Client: The target is the head-tail adaptor protein from Rhizobiaceae: MRAGTLNRVIAVERLTTMLNENRTPVSAWTNIATLRAEVLQHAVDEAEADNGERDTDSITFRTRFFTGLTTADRIRFMDRLYNVKGFTEIGIRFGLEIRAVAA

The starting nanobody, numbered sequentially, is: EVQLVESGGGLVQPGGSLTLSCAASGFISSSDEFAWYRQAPGKKRELVAYIFYDGLTDYMDSVKGRFTISRDNAKNSVYLQMNSLRAEDTAVYYCAKRTGNEGISGTTLFPYWGQGTLVTVSS

The two are predicted to dock like this:
Amino acid sequence: MRAGTLNRVIAVERLTTMLNENRTPVSAWTNIATLRAEVLQHAVDEAEADNGERDTDSITFRTRFFTGLTTADRIRFMDRLYNVKGFTEIGIRFGLEIRAVAA
Amino acid sequence: EVQLVESGGGLVQPGGSLTLSCAASGFISSSDEFAWYRQAPGKKRELVAYIFYDGLTDYMDSVKGRFTISRDNAKNSVYLQMNSLRAEDTAVYYCAKRTGNEGISGTTLFPYWGQGTLVTVSS
Repeated sequence: MRAGTLNRVIAVERLTTMLNENRTPVSAWTNIATLRAEVLQHAVDEAEADNGERDTDSITFRTRFFTGLTTADRIRFMDRLYNVKGFTEIGIRFGLEIRAVAA
Repeated sequence: EVQLVESGGGLVQPGGSLTLSCAASGFISSSDEFAWYRQAPGKKRELVAYIFYDGLTDYMDSVKGRFTISRDNAKNSVYLQMNSLRAEDTAVYYCAKRTGNEGISGTTLFPYWGQGTLVTVSS
């Protein structure tokens, strides 16, 4: 698969909270979109961050334009989970840059 | 009960090819997702290839262009085509399954696993 294209795949997951009748809240992460993505930056093995904050696993994805993403959503990439920290539209509805850190 | 049975492992020369199969039985849904993992001696089990419920696929870097995951819903089977095999591909390969909408808590990414099939690439 060629570098520099949307050659990876991510799932955008959203926490959906439902209340059981007379019971406790029940929350589940549901897949709201599956997107082709490019990894623009992945800071894992290069970082010697020893403060424990944000650790060494932060990642930036580029995807097609996708409406509705929130910073409460998370990204599943392979078997890793990342919390969305921010996102920026690329061009005029051309794409989306998503910044996330390991959950 | 869901069962996953891998087959197709064996001994192969470097540069050779193998096709692994994973036959799934029990409750199987079109929204299920499958993955192939592998574990080499002395190493952690690692994700090799993933197929999402909608058919999109992704791979670990070292196998891209050489391995292809696919599924056949009519046969409830998942495949891993492995080409251009290298010594470092020697491992036990496992098929794993989850629901694509794995819901409450989601603490276990893949609750269903096969027994594994050994692939040895002779050096």

Consultant: All structures and binding effects here are computed rather than measured, so treat them as plausible guesses.

Client: What happens when the binder's Asp58 goes to Tyr and Tyr59 to Glu?

Consultant: That variant is predicted to bind far worse, with no reliable placement on the target. Originally, Asp58 makes a salt bridge with target Arg8 and hydrogen-bonds to the backbone of target Val9, while the backbone of Tyr59 also bonds to that arginine. Losing the aspartate's charge is a plausible cause, though either mutation could contribute.

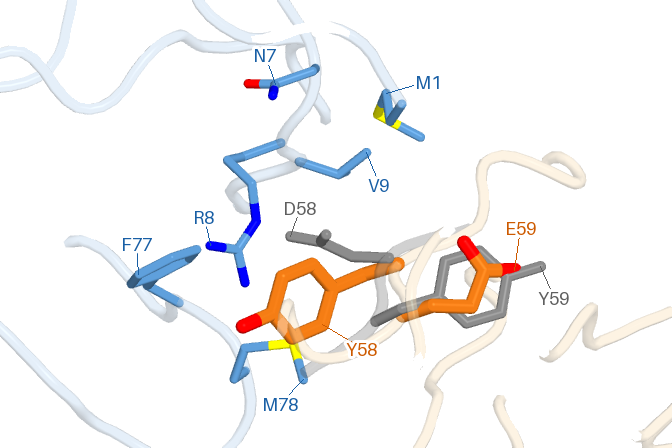
Asp58 to Tyr and Tyr59 to Glu on the earlier pose, with old side chains gray, new ones orange, and target residues including Arg8 and Val9 blue. Here and below, any dashes link polar atoms that lie close in one sampled model; the text follows the consensus of the predictions, so the two can differ.

Client: And Gly103 to Pro with Thr108 to Ser, in CDR3?

Consultant: This pair is predicted to bind better and becomes the template for further mutations. Gly103 only grazes target residues 27 to 29, whereas proline rests against target Ala28 and may stiffen the loop. Position 108 has no lasting contact either way.

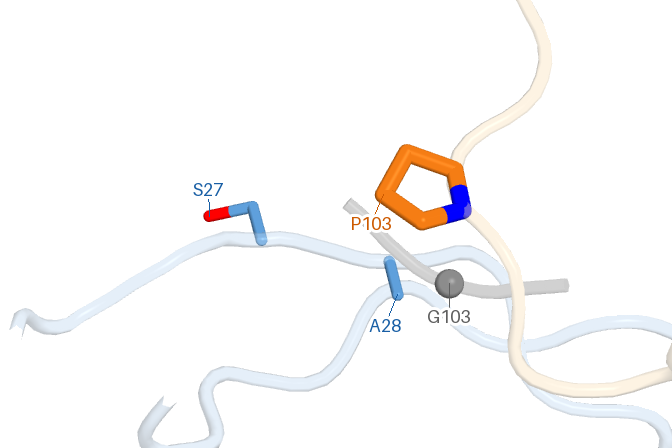
Gly103 to Pro beside target Ser27 and Ala28.

Client: What about Tyr50 to Phe with Ile104 to Leu?

Consultant: Predicted binding is worse. Phe50 lies against target Arg76 but lacks the hydroxyl that hydrogen-bonded to it, and contact with target Met78 goes. Those losses seem to outweigh Leu104's new backbone bond to target Ser27 and its contact with target Trp29.

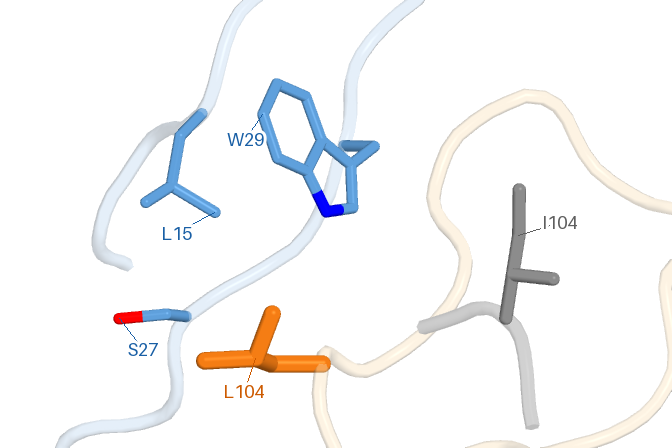
Ile104 to Leu near target Leu15, Ser27 and Trp29.

Client: Phe52 to Trp with Gly100 to Leu?

Consultant: It is expected to bind far worse, and no dependable pose emerges. In the template, Phe52 of CDR2 sits against target Val9, Ala11 and Thr34, while Gly100 skims target residues 29 to 31. Either larger side chain might crowd the interface.

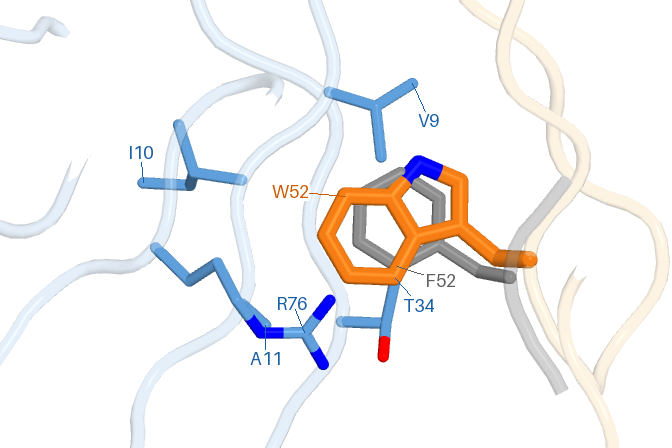
Phe52 to Trp among target Val9, Ala11 and Thr34.

Client: Suppose Phe52 goes to Ala and Gly100 to Met?

Consultant: The variant is predicted to bind worse. Met100 reaches target Asn31 and Ala33, but Ala52 keeps just a faint touch on target Thr34, and the binder loses hydrogen bonds to target Asn7 and Arg8. Alanine is probably too small to cover the patch under the ring.

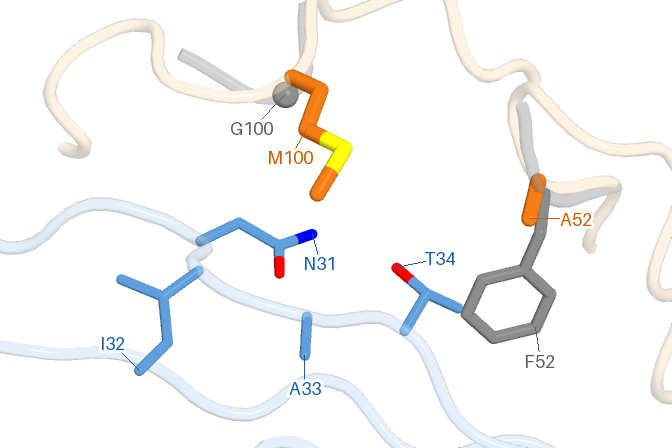
Gly100 to Met and Phe52 to Ala along target Asn31 through Thr34.

Client: How does Asp58 to Tyr fare with Ile104 to Leu?

Consultant: Modelled binding is far worse, without a trustworthy complex. Leu104 allowed a defined pose earlier, so suspicion falls on Tyr58, which cannot replace the salt bridge to target Arg8.

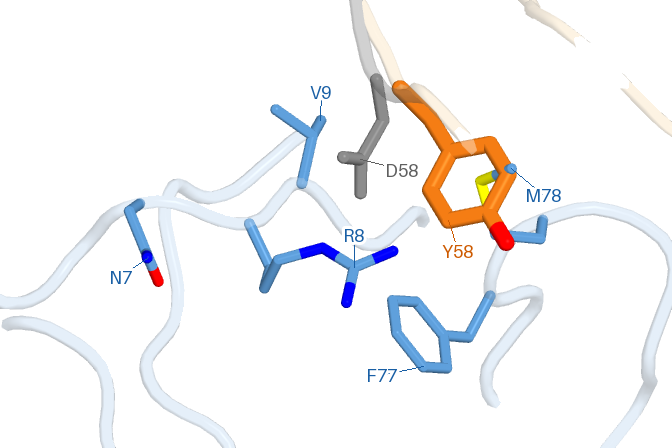
Asp58 to Tyr on the earlier pose, near target Arg8, Val9 and Met78.

Client: Arg98 to Leu with Ile104 to Glu?

Consultant: This one is predicted to bind far worse. Leu98 removes a positive charge near target Arg76 but hardly engages the target. Glu104 finds no steady partner, and binder Asp61 loses its salt bridge to target Arg8. Since Ile104 lay near target Glu13, an acid there may be repelled, though the contacts leave the size of the drop unexplained.

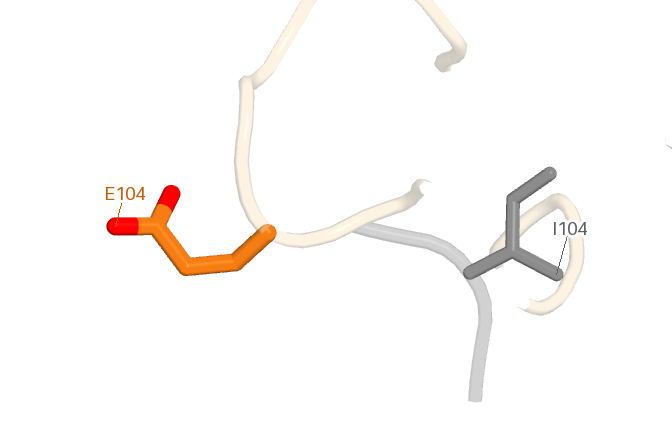
Ile104 to Glu, with no target residue close enough to draw.

Client: What of Asp54 to Asn with Gly106 to Ser?

Consultant: Together they are predicted to bind better, and both enter the template. Asn54 keeps the contact with target Thr34 and adds a hydrogen bond to its backbone, plausibly because an amide can donate a hydrogen where aspartate cannot. Nearby, binder Tyr53 and Leu56 gain contacts with target Thr34 and Leu35, respectively. Position 106 still has no stable contact.

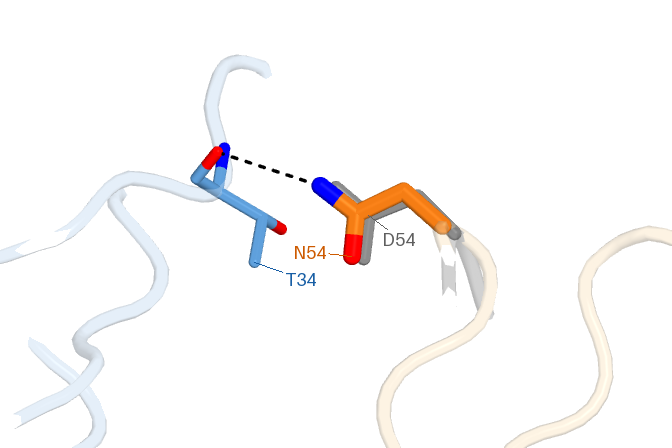
Asp54 to Asn beside target Thr34.

Client: Leu56 to Ile with Pro103 to Met?

Consultant: The prediction is far worse binding. Leu56 spans target Val9, Thr34, Leu35 and Arg36, while isoleucine retains only the valine, and binder Tyr53 and Asn54 both let go of target Thr34. Branching closer to the backbone may fit these strands poorly. Met103 meets target Val26 and Ala28 but gives up proline's rigidity.

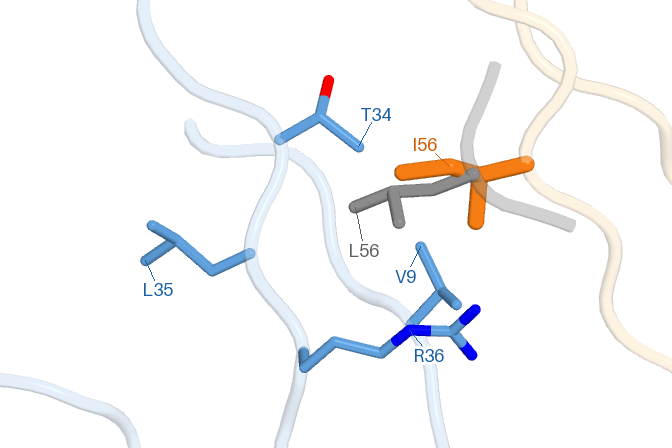
Leu56 to Ile with target Val9 and Thr34 through Arg36.

Client: And Ile104 to Tyr with Thr107 to Ser?

Consultant: This variant is predicted to bind better and becomes the template. Ile104 lay against target Ser27, bonded backbone to backbone. Tyr104 instead pairs with the backbone of target Trp29, leans on that residue, and hydrogen-bonds to target Glu13 and Arg74. A ring with a polar tip seems to suit this mixed surface, even though binder Glu33 and Arg98 lose salt bridges. Position 107 makes no steady contact.

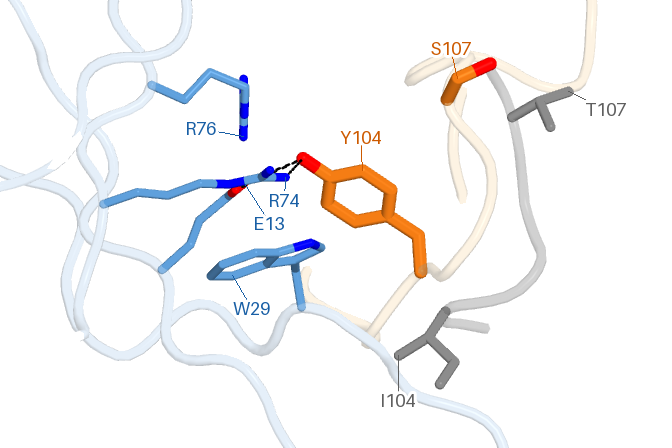
Ile104 to Tyr and Thr107 to Ser, with target Glu13, Trp29, Arg74 and Arg76.

Client: Tyr53 to His with Tyr59 to Ile?

Consultant: Predicted binding is about the same, so the template stays. His53 still lies against target Thr34 and adds a hydrogen bond. Position 59 bonds to target Arg8 through its backbone, which probably explains why isoleucine can stand in.

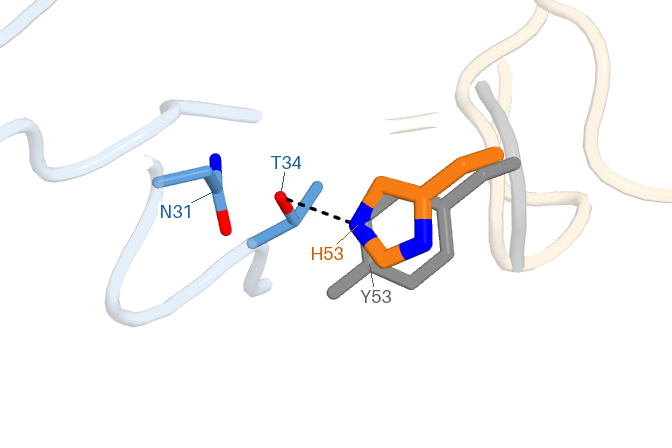
Tyr53 to His near target Asn31 and Thr34.

Client: What about Tyr53 to Arg with Tyr104 to Gly?

Consultant: That is expected to bind worse. Gly104 keeps a backbone bond to target Trp29 but loses the ring contacts and the bonds to target Glu13 and Arg74. Arg53 shifts from target Thr34 to Asn31, and binder Tyr59 and Asp61 release target Arg8. Salt bridges regained elsewhere apparently do not compensate.

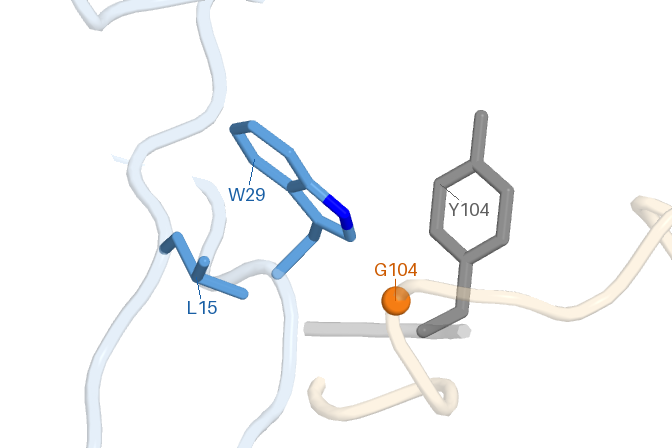
Tyr104 to Gly near target Leu15 and Trp29.

Client: Asp58 to Gln with Pro103 to Ile?

Consultant: It is predicted to bind far worse, and its placement is uncertain. Glutamine can hydrogen-bond but is longer than aspartate and offers target Arg8 no charge. Replacing Pro103, which now rests on target Met18 and Thr30, may also matter.

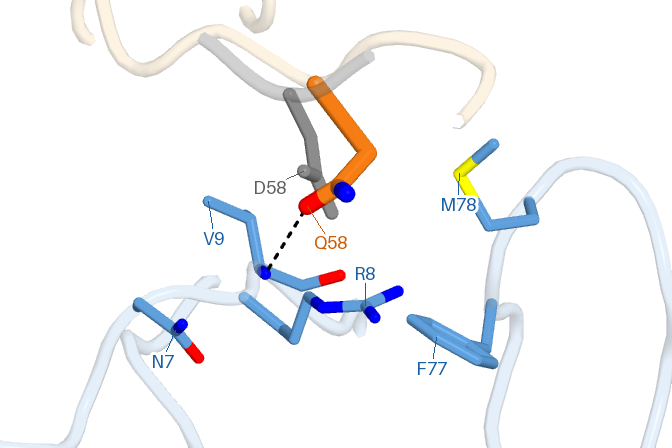
Asp58 to Gln near target Arg8, Val9 and Met78.

Client: Asn101 to His with Tyr104 to Leu?

Consultant: Binding comes out worse in the prediction. His101 trades target Asn31 for Met18 and Ala28. Leu104 touches target Leu15, Ser27 and Trp29, but its side chain cannot hydrogen-bond to target Glu13 or Arg74, suggesting that hydrophobic bulk does only part of tyrosine's job.

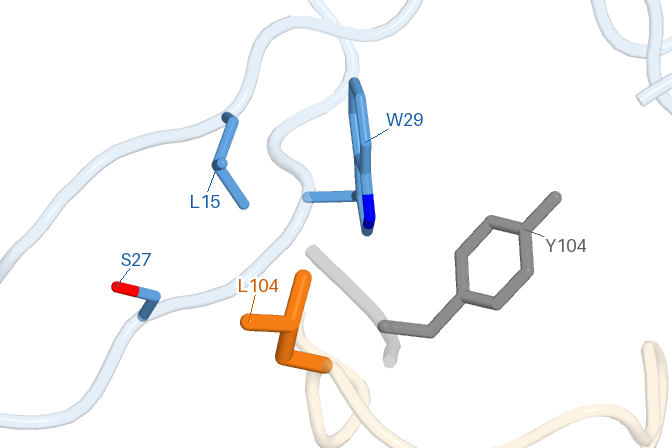
Tyr104 to Leu beside target Leu15, Ser27 and Trp29.

Client: How about Pro103 to Gly with Ser105 to Tyr?

Consultant: Predicted binding is essentially unchanged, and neither mutation is kept. Gly103 loosens the contacts with target Met18 and Thr30. Ser105 touched only target Ala28, while tyrosine also reaches target Met18, Asn20 and Val26 and hydrogen-bonds to target Glu21. The gain and loss may cancel.

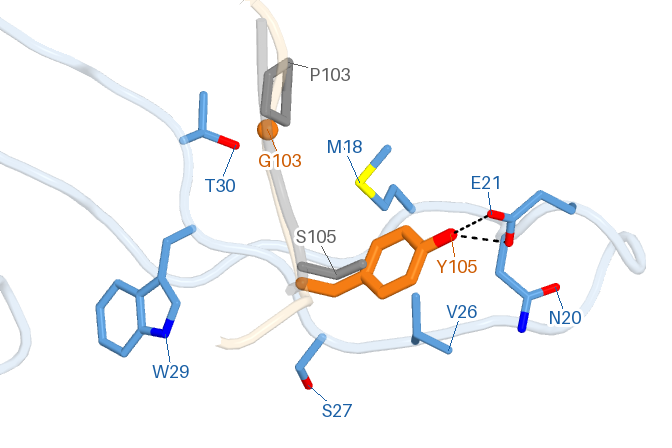
Ser105 to Tyr and Pro103 to Gly near target Met18, Asn20, Glu21 and Thr30.

Client: Tyr53 to Leu with Leu56 to Trp?

Consultant: This pair is predicted to bind worse. Trp56 keeps leucine's partners and adds target Thr34, but Leu53 leaves that threonine for target Asn31, and binder Asn54 loses its bond to the target backbone. The larger ring may displace its neighbours, although the mutation at 53 could also be responsible.

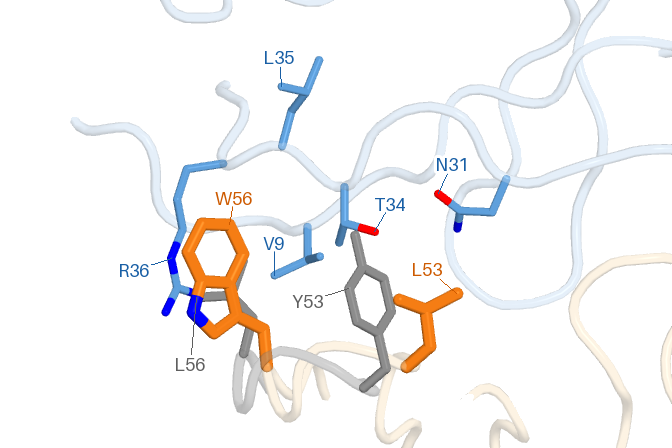
Leu56 to Trp and Tyr53 to Leu near target Val9, Asn31, Thr34 and Arg36.

Client: Asn54 to Leu with Asp58 to Ser?

Consultant: Far worse binding is predicted, with no convincing pose. Leucine cannot reproduce asparagine's hydrogen bond to target Thr34, and serine cannot form the salt bridge to target Arg8, so CDR2 probably loses its hold in both places.

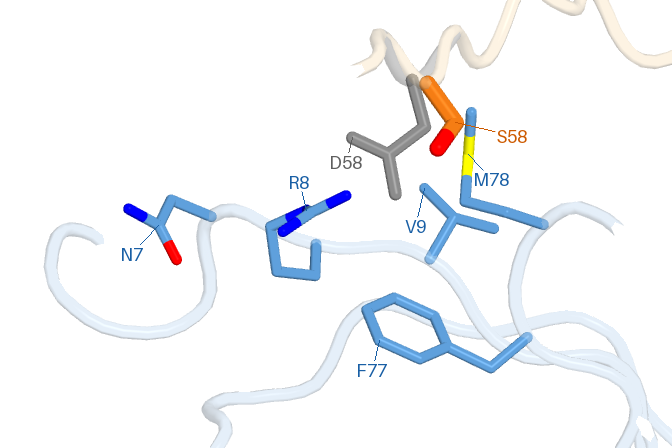
Asp58 to Ser on the earlier pose, near target Arg8, Val9 and Met78.

Client: And Phe52 to Leu with Asp58 to Leu?

Consultant: This variant is predicted to bind far worse and cannot be placed reliably. Leu58 roughly matches aspartate's shape but cannot supply its polar bonds to target Arg8 and Val9. Leu52 may also cover target Val9 and Thr34 less well than the ring.

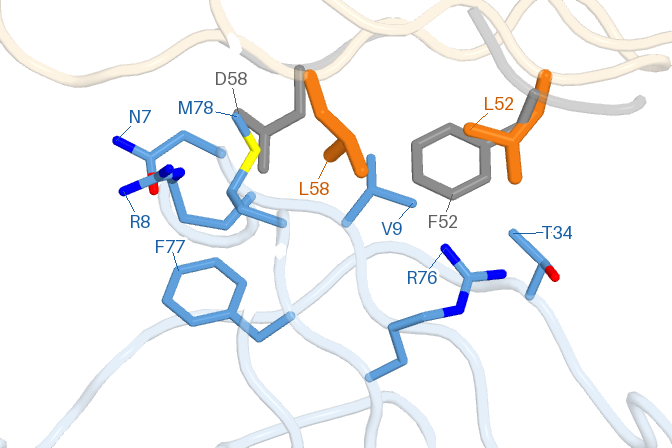
Asp58 to Leu and Phe52 to Leu on the earlier pose, near target Arg8, Val9 and Thr34.

Client: Which design is best overall?

Consultant: The template carrying Asp54 to Asn, Gly103 to Pro, Ile104 to Tyr, Gly106 to Ser, Thr107 to Ser and Thr108 to Ser. It is predicted to bind far better than the start, with a confidently modelled interface: EVQLVESGGGLVQPGGSLTLSCAASGFISSSDEFAWYRQAPGKKRELVAYIFYNGLTDYMDSVKGRFTISRDNAKNSVYLQMNSLRAEDTAVYYCAKRTGNEPYSSSSLFPYWGQGTLVTVSS

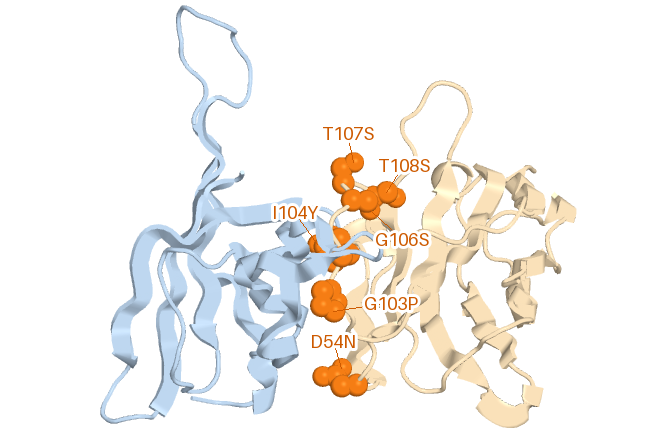
The whole complex, with the target pale blue, the binder pale orange and the mutated side chains as orange spheres.

Client: So what does this target want from a binder?

Consultant: The predictions favor a CDR2 fitted closely to the target's strands, although paired mutations make each preference an inference. The clearest is Asp58, a short acid engaging target Arg8 and the Val9 backbone, since every variant replacing it loses a reliable pose. They also favor Tyr50's hydroxyl for target Arg76, Phe52 and Leu56 as hydrophobic cover around target Val9, and Asn54's amide for the backbone of target Thr34. In the framework, Tyr37 and Leu47 meet target Asp79 and Asp61 pairs with target Arg8, though no variant tests them.

In CDR3, the predictions favor Tyr104, with its ring against target Trp29 and its hydroxyl toward target Glu13 and Arg74, plus nearby packing from Pro103 or perhaps Tyr105. Binder position 59 appears to tolerate isoleucine, and 53 histidine. They argue against removing the charge at 58, resizing 52, reshaping 56, drawing 53 and 54 away from target Thr34, or putting a tiny, acidic or purely hydrophobic residue at 104.